The target was osmotically inducible protein OsmC from Sphingobacteriaceae.

Target sequence: MDEIKITIGKEKYRTEVHINQHNLIADEPVEVGGTDLGPKPTSILLSALGTCKAMTMRMYADQKQWPLDAVEIILSSEVVKSTQQQTTYIRCTVKLFGDLDEVQKERIFKVGDKCPVQKILSNPVIIESNMLQ

Starting binder sequence: GNYIEGVDVREVAANLFEDGPFFYFLRMMFSDYNVDSPEAREEMRREAREAIEDFLEDYKDEESEEFQEALEIGVEAYEEQEEALAEAIRRQ

Predicted starting complex, target first:
Amino acid sequence: MDEIKITIGKEKYRTEVHINQHNLIADEPVEVGGTDLGPKPTSILLSALGTCKAMTMRMYADQKQWPLDAVEIILSSEVVKSTQQQTTYIRCTVKLFGDLDEVQKERIFKVGDKCPVQKILSNPVIIESNMLQ
Amino acid sequence: GNYIEGVDVREVAANLFEDGPFFYFLRMMFSDYNVDSPEAREEMRREAREAIEDFLEDYKDEESEEFQEALEIGVEAYEEQEEALAEAIRRQ
């Protein structure tokens, strides 16, 4: 089970992300008062989805012994608000590289929809927060 | 489709977990499940059956009694591996 620790000090808005032995920097763009030393939180969220889909497709192709050379995924999102709710649309555009026929490409593409992160994002999420002294 | 002819699909199903790639695929698919929850285990079994069927379809020429028998053999192979898979997920 991963240990995830987030630390931000007084500097706006360089944020240290520690995941086991791995380290990342998050920040905000200069336009909104950050220092742009790393990607913003919403971009990191989309990156988690994109990497999860890509890994799922890689593992599926390996299981099938199909010659998948590479996967590229472009992600974007749009928030649409109404008086009743907020809806986030996430668009994923997938390009597959390899000596694959159209049936193989379609099956690899569809298996990306089964990745755990997409399952999390497409179902209700309960977030519980506690404050330590 | 990339069908593989001349292979007994029932034997493919019986050996489904010997080489590792299918086990790793399922571990990824179930990586965030609470494997101590009976409800999660039931969903894992349902999804594993679907993944087994998808894998075995590469080895069938037509709908057949042999394919349905192979699917049940694959499900039994999953059931024999379920606790090993659950432990692998806990260790992540």

Every structure and binding outcome here was predicted by computer, and none was measured.

Predicted binding by the Asp58Tyr mutant trailed that of the starting design, which remained the current lead. Asp58, on the binder's third helix, rested against the target's Lys64 and formed salt bridges with both that lysine and Arg107. Tyrosine has no negative charge to offer these two basic residues, a likely reason for the decline. The mutant could not be placed on the target with confidence, so its own contacts were unknown.

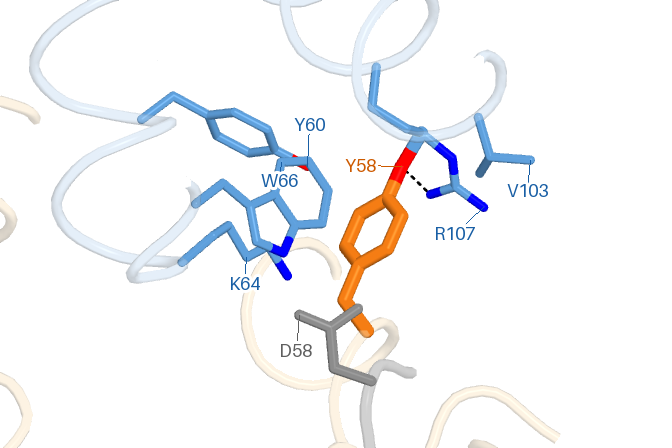
Asp58Tyr near the target's Lys64, Trp66 and Arg107, with the old side chain in gray, the new one in orange and target residues in blue. Here and below, any dashes link polar atoms that lie close in one sampled model; only those that persist from model to model count as bonds in the text.

In the predictions, Phe25Leu + Arg91His appeared to compromise binding. Phe25, on the binder's second helix, nestled against the target's Met59, Tyr60 and Val111, while Arg91, on the fourth helix, only grazed the target's Met1. No reliable complex emerged for the mutant. A smaller leucine might cover that hydrophobic patch less well than an aromatic ring, but the effects of the two mutations could not be separated.

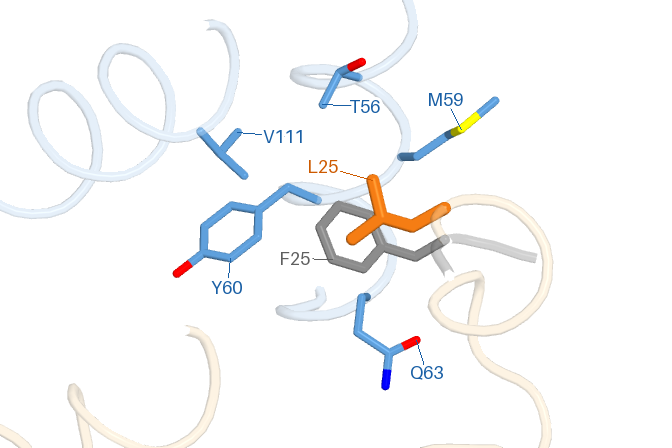
Phe25Leu with the target's Met59, Tyr60, Gln63 and Val111.

Asp58Trp was predicted to make the binder grip the target less well. Like tyrosine, tryptophan put a large, neutral ring where a small acid had paired with the target's Lys64 and Arg107, and again the binding arrangement was uncertain. Two aromatic replacements with the same result suggested that extra surface was a poor trade for the charge.

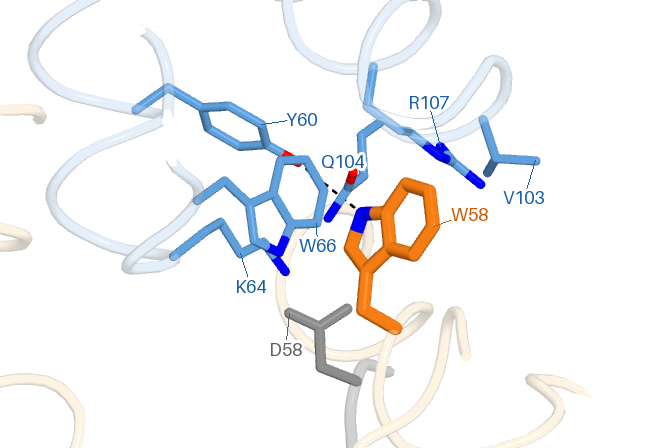
Asp58Trp with the target's Lys64, Trp66, Gln104 and Arg107.

Computed binding by the Asp54Asn mutant fell short of the current lead's. Asp54, a turn away from Asp58 on the binder's third helix, lay against the target's Tyr60 and hydrogen-bonded to it. It also made salt bridges and backbone hydrogen bonds with the target's Lys64 and Arg107. Asparagine is almost the same shape as aspartate but is neutral, so the result pointed to charge, although there was no dependable model of the mutant complex to confirm this.

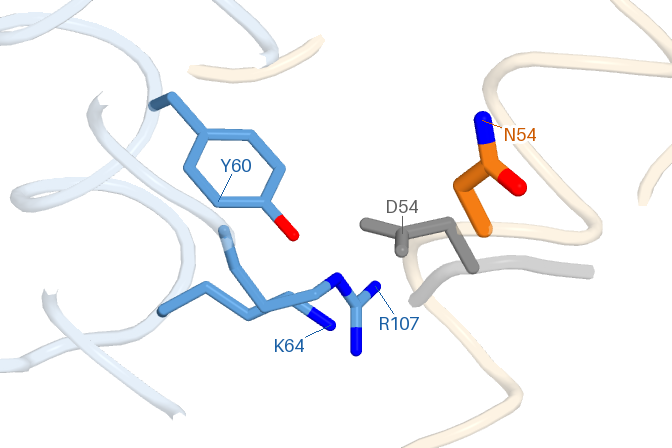
Asp54Asn beside the target's Tyr60, Lys64 and Arg107.

Glu43Arg + Glu50Thr appeared to weaken binding in the calculations. Both positions lay on the binder's third helix, where Glu50 formed a salt bridge with the target's Lys114 and Glu43 brushed the target's Lys119. Removing one negative charge and reversing another plausibly made this stretch a poorer match for the lysines. The mutant's position on the target was unresolved, and neither mutation could be blamed alone.

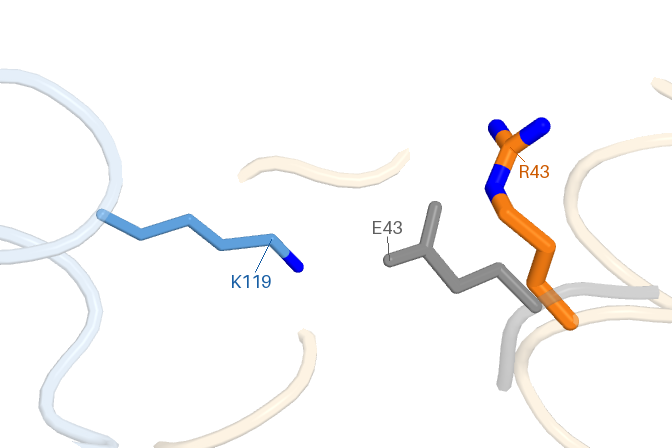
Glu43Arg and the target's Lys119.

With Asp54Gln, the binder was expected to bind the target worse, and it settled into no convincing bound arrangement. Glutamine can still form hydrogen bonds, but it cannot reproduce aspartate's salt bridges to the target's Lys64 and Arg107. Together with the asparagine result, this suggested that polarity without charge was not enough at position 54.

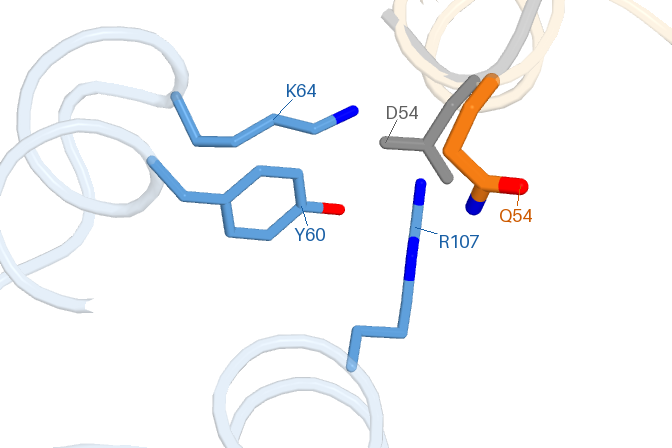
Asp54Gln, laid onto the earlier design's pose, with the target's Tyr60, Lys64 and Arg107.

Modelled binding by the Phe22Leu + Met29Tyr mutant lagged behind that of the current lead. On the binder's second helix, Phe22 had leaned on the target's Gln63, and Met29 on the target's Lys114. The pair of mutations removed a ring at one site and replaced a flexible chain with a ring at the other. Without a trustworthy structure of the complex, the contacts could not show which change mattered.

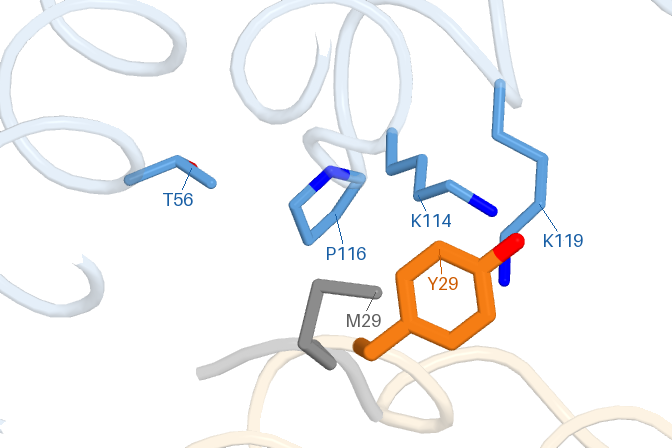
Met29Tyr among the target's Thr56, Lys114, Pro116 and Lys119.

According to the predictions, Phe22Met appeared to be neutral. Methionine lay against the target's Gln63 as phenylalanine had, and added a backbone hydrogen bond with it. Elsewhere, the binder's Asp58 stopped packing against the target's Lys64. Position 22 evidently did not require an aromatic ring, but with no clear gain, the mutation was not kept.

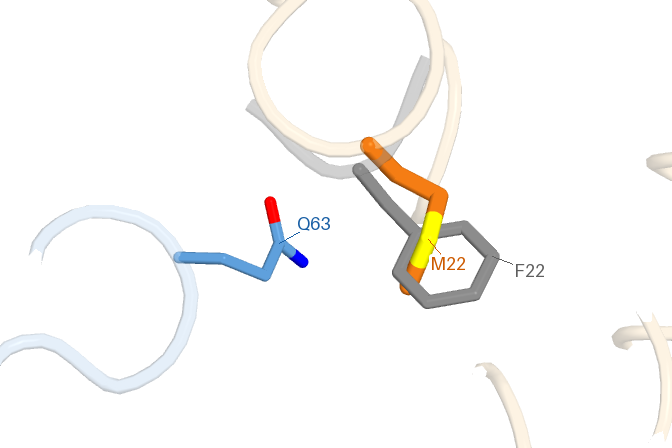
Phe22Met next to the target's Gln63.

Asp54Glu + Gln92Tyr left the binder's predicted hold on the target about the same, and the current lead stood. Glutamate preserved all of Asp54's interactions with the target's Tyr60, Lys64 and Arg107, supporting the idea that charge mattered more here than side-chain length. At the binder's tail, Gln92's backbone-to-backbone hydrogen bond with the target's Met1 gave way to a glancing contact between Tyr92 and the target's Asp2. The binder's Asp58 again lost its packing against the target's Lys64.

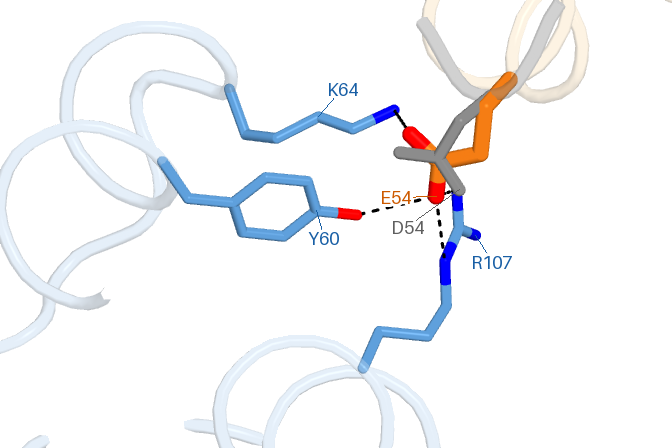
Asp54Glu with the target's Tyr60, Lys64 and Arg107.

Predicted binding by the Phe22Gln mutant resembled that of the current lead, so it too was set aside. Glutamine exchanged the ring's packing against the target's Gln63 for a hydrogen bond, and the binder's Phe25 picked up contact with that same residue. Position 22 seemed able to meet its partner with either a polar or a nonpolar side chain.

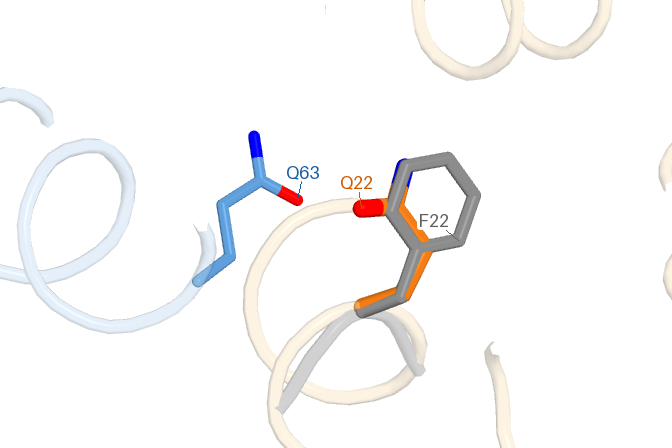
Phe22Gln alongside the target's Gln63.

In the calculations, Phe55His appeared to boost binding greatly, and this mutant became the current lead. Phe55, on the binder's third helix, had simply rested against the target's Gln63, whereas histidine formed a hydrogen bond with it. A smaller ring with polar nitrogens was probably a better partner for the glutamine's amide. Other contacts shifted too: the binder's Phe25 gained packing against the target's Gln63, as did its Asp32 against the target's Pro116, while its Asp58 lost packing against the target's Lys64.

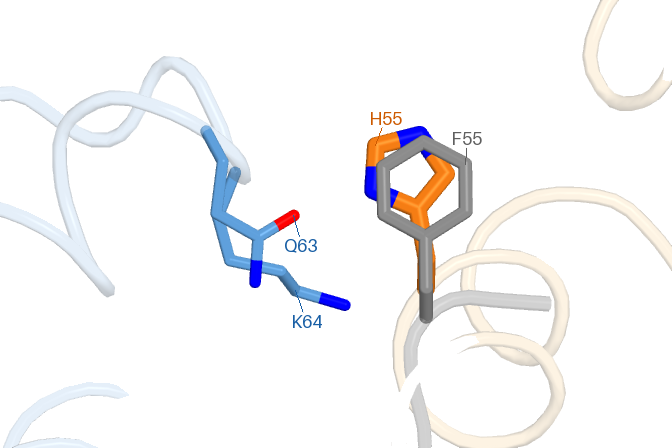
Phe55His with the target's Gln63 and Lys64.

Adding Lys60Gly made no real difference to how well the binder was predicted to bind, and it was not carried forward. This position sat in a binder loop, where neither lysine nor glycine kept up any contact with the target. The salt bridge from the binder's Asp54 to the target's Arg107 disappeared without an evident cost, suggesting that this one link could be spared while Asp54's others remained.

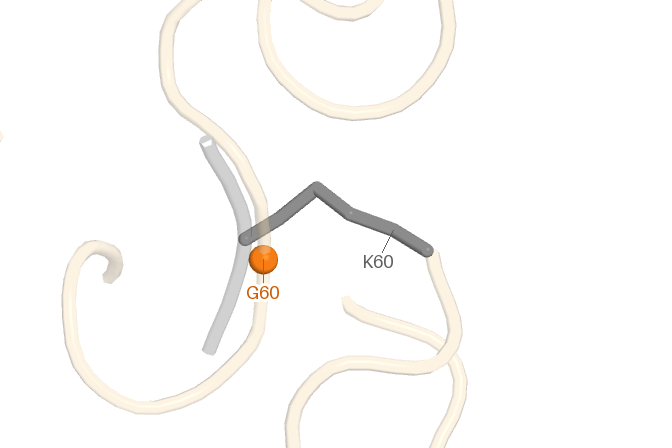
Lys60Gly, with no target residue close enough to be drawn.

Computed binding by the His55Tyr mutant fell far behind that of the current lead. The mutation removed the histidine that hydrogen-bonded to the target's Gln63, and no credible bound structure was obtained. Tyrosine can also form hydrogen bonds, but its hydroxyl sits much farther out on a larger ring. The size of the side chain and the placement of its polar atoms therefore seemed to matter.

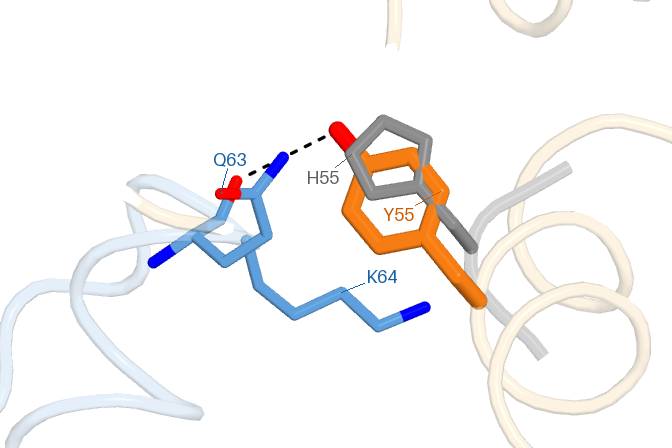
His55Tyr near the target's Gln63 and Lys64.

Asp54Ile + Gln92Asn appeared to compromise predicted binding severely, leaving the mutant's placement on the target in doubt. In the current lead, Gln92 only skimmed the target's Met1 and Asp2, while Asp54 held its network with the target's Tyr60, Lys64 and Arg107. Isoleucine's side chain offers neither charge nor hydrogen bonds. Given the earlier results at position 54, it was the likelier cause, though it was not tested alone.

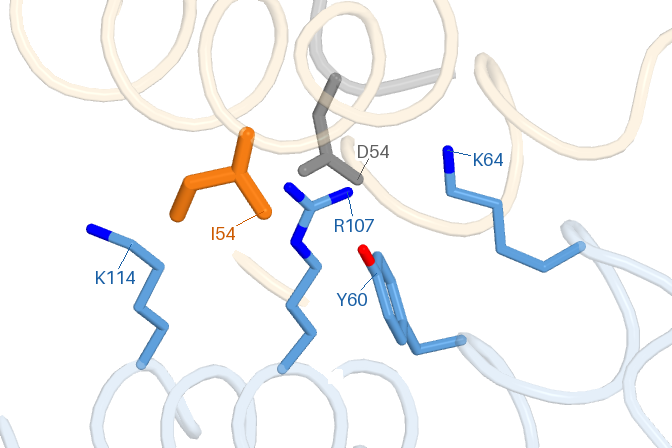
Asp54Ile with the target's Tyr60, Lys64, Arg107 and Lys114.

Met29Ile + Asp32Ser was predicted to make the binder hold the target better, and both mutations joined His55 in the current lead. On the second helix, isoleucine kept methionine's packing against the target's Lys114 but lost a backbone hydrogen bond with Lys119. In the following loop, Asp32 had touched the target's Pro116 and formed a salt bridge with Lys119, whereas serine lay against the target's Ile120.

Other binder residues gained contacts: Ser31 met the target's Pro116, Tyr33 packed against the target's Lys119, and Glu43 formed a salt bridge with that lysine. A closer fit across this region may have outweighed the lost polar links, but neither mutation could take the credit alone.

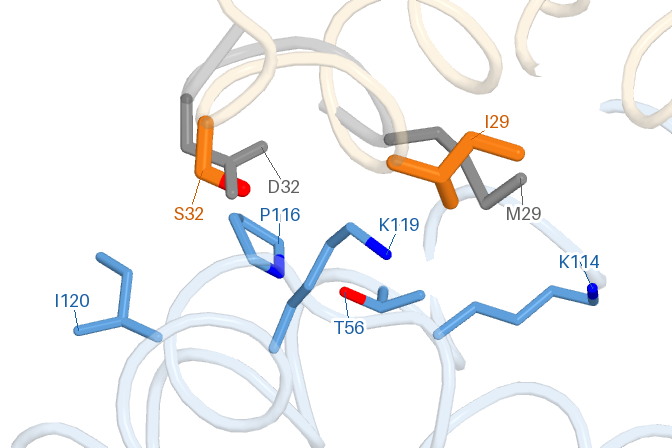
Met29Ile + Asp32Ser with the target's Lys114, Pro116, Lys119 and Ile120.

Modelled binding by the Phe25Tyr mutant surpassed that of the current lead, and the mutation was carried forward. Tyrosine sat against the same target residues as phenylalanine had: Met59, Tyr60, Gln63 and Val111. It retained the aromatic ring and added a hydroxyl, but no new hydrogen bond was seen, so the contacts did not explain the gain.

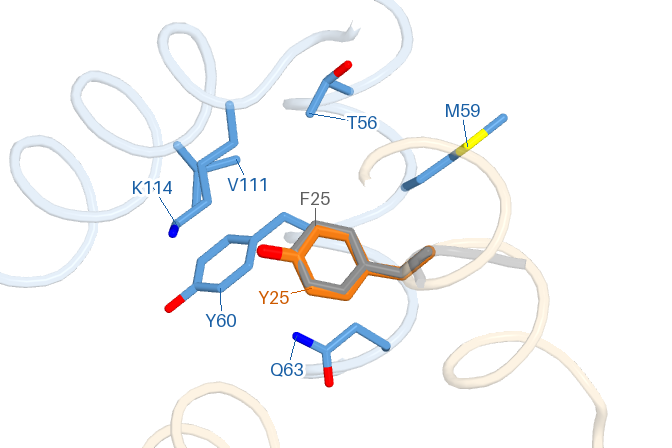
Phe25Tyr among the target's Met59, Tyr60, Gln63 and Val111.

In the predictions, Glu57Phe + Asp58Tyr appeared to weaken binding sharply, and the pair was dropped. On the binder's third helix, Glu57 had formed a salt bridge with the target's Arg107, while Asp58 had paired with the target's Lys64 and hydrogen-bonded to its Trp66. Both new rings found something to lean on, Phe57 against Arg107 and Tyr58 against Trp66, and the binder's His55 gained a backbone hydrogen bond with Lys64. These contacts apparently could not replace the lost charge pairing. That agreed with the earlier result for Asp58Tyr alone, though Glu57Phe's share of the loss was unknown.

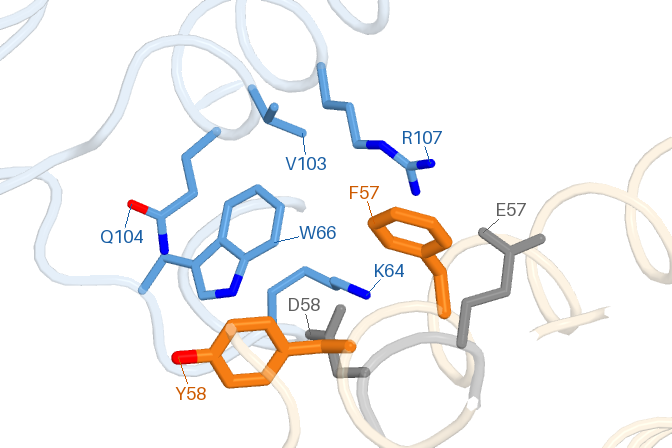
Glu57Phe + Asp58Tyr with the target's Lys64, Trp66 and Arg107.

The best design overall carried Phe25Tyr + Met29Ile + Asp32Ser + Phe55His. It was predicted to bind far better than the starting design, and its interface was modelled with confidence.

Final binder sequence: GNYIEGVDVREVAANLFEDGPFFYYLRMIFSSYNVDSPEAREEMRREAREAIEDHLEDYKDEESEEFQEALEIGVEAYEEQEEALAEAIRRQ

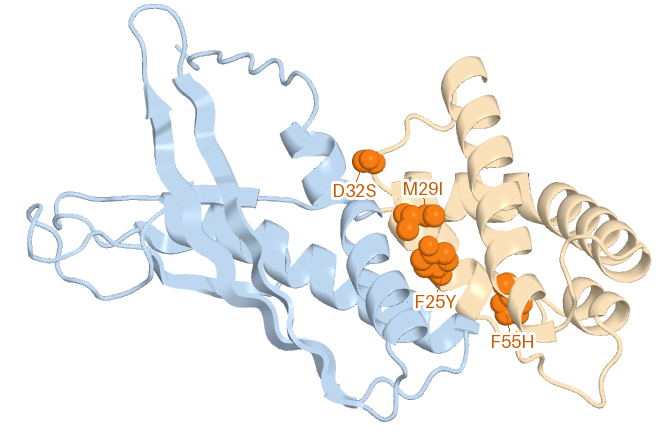
The whole final complex, with the target in pale blue, the binder in pale orange and the side chains that differ from the start as orange spheres.

Taken together, the predictions favored a binder that brought acids to the target's Lys64 and Arg107. In the final design these were Asp54, Glu57 and Asp58, all on the third helix. The evidence was clearest at position 54, which also engaged the target's Tyr60: glutamate was tolerated, while every mutant with a neutral residue there fared worse. Next door, position 55 did best with histidine, a compact ring that hydrogen-bonded to both the side chain and the backbone of the target's Gln63.

On the second helix and the loop after it, the predictions favored close packing. Position 25 suited an aromatic ring, preferably tyrosine, against the target's Met59, Tyr60, Gln63 and Val111. The binder's Met28, which was never varied, covered the target's Met55, Thr56, Met59 and Pro116. Isoleucine at 29 and serine at 32 were favored as a pair, and together with Ser31 and Tyr33 they met the target's Lys114, Pro116, Lys119 and Ile120. There was more freedom at binder position 22, where phenylalanine, methionine and glutamine performed alike, and at position 60, which made no lasting contact.

The changes to avoid, by these predictions, were removing the charge at binder position 54, trading the acid at 58 for an aromatic ring, and putting phenylalanine or tyrosine in place of histidine at 55. Less certainly, because each came with a second mutation, the results also argued against leucine at 25, tyrosine at 29, and giving up the acids at 43, 50 and 57 that faced the target's basic residues.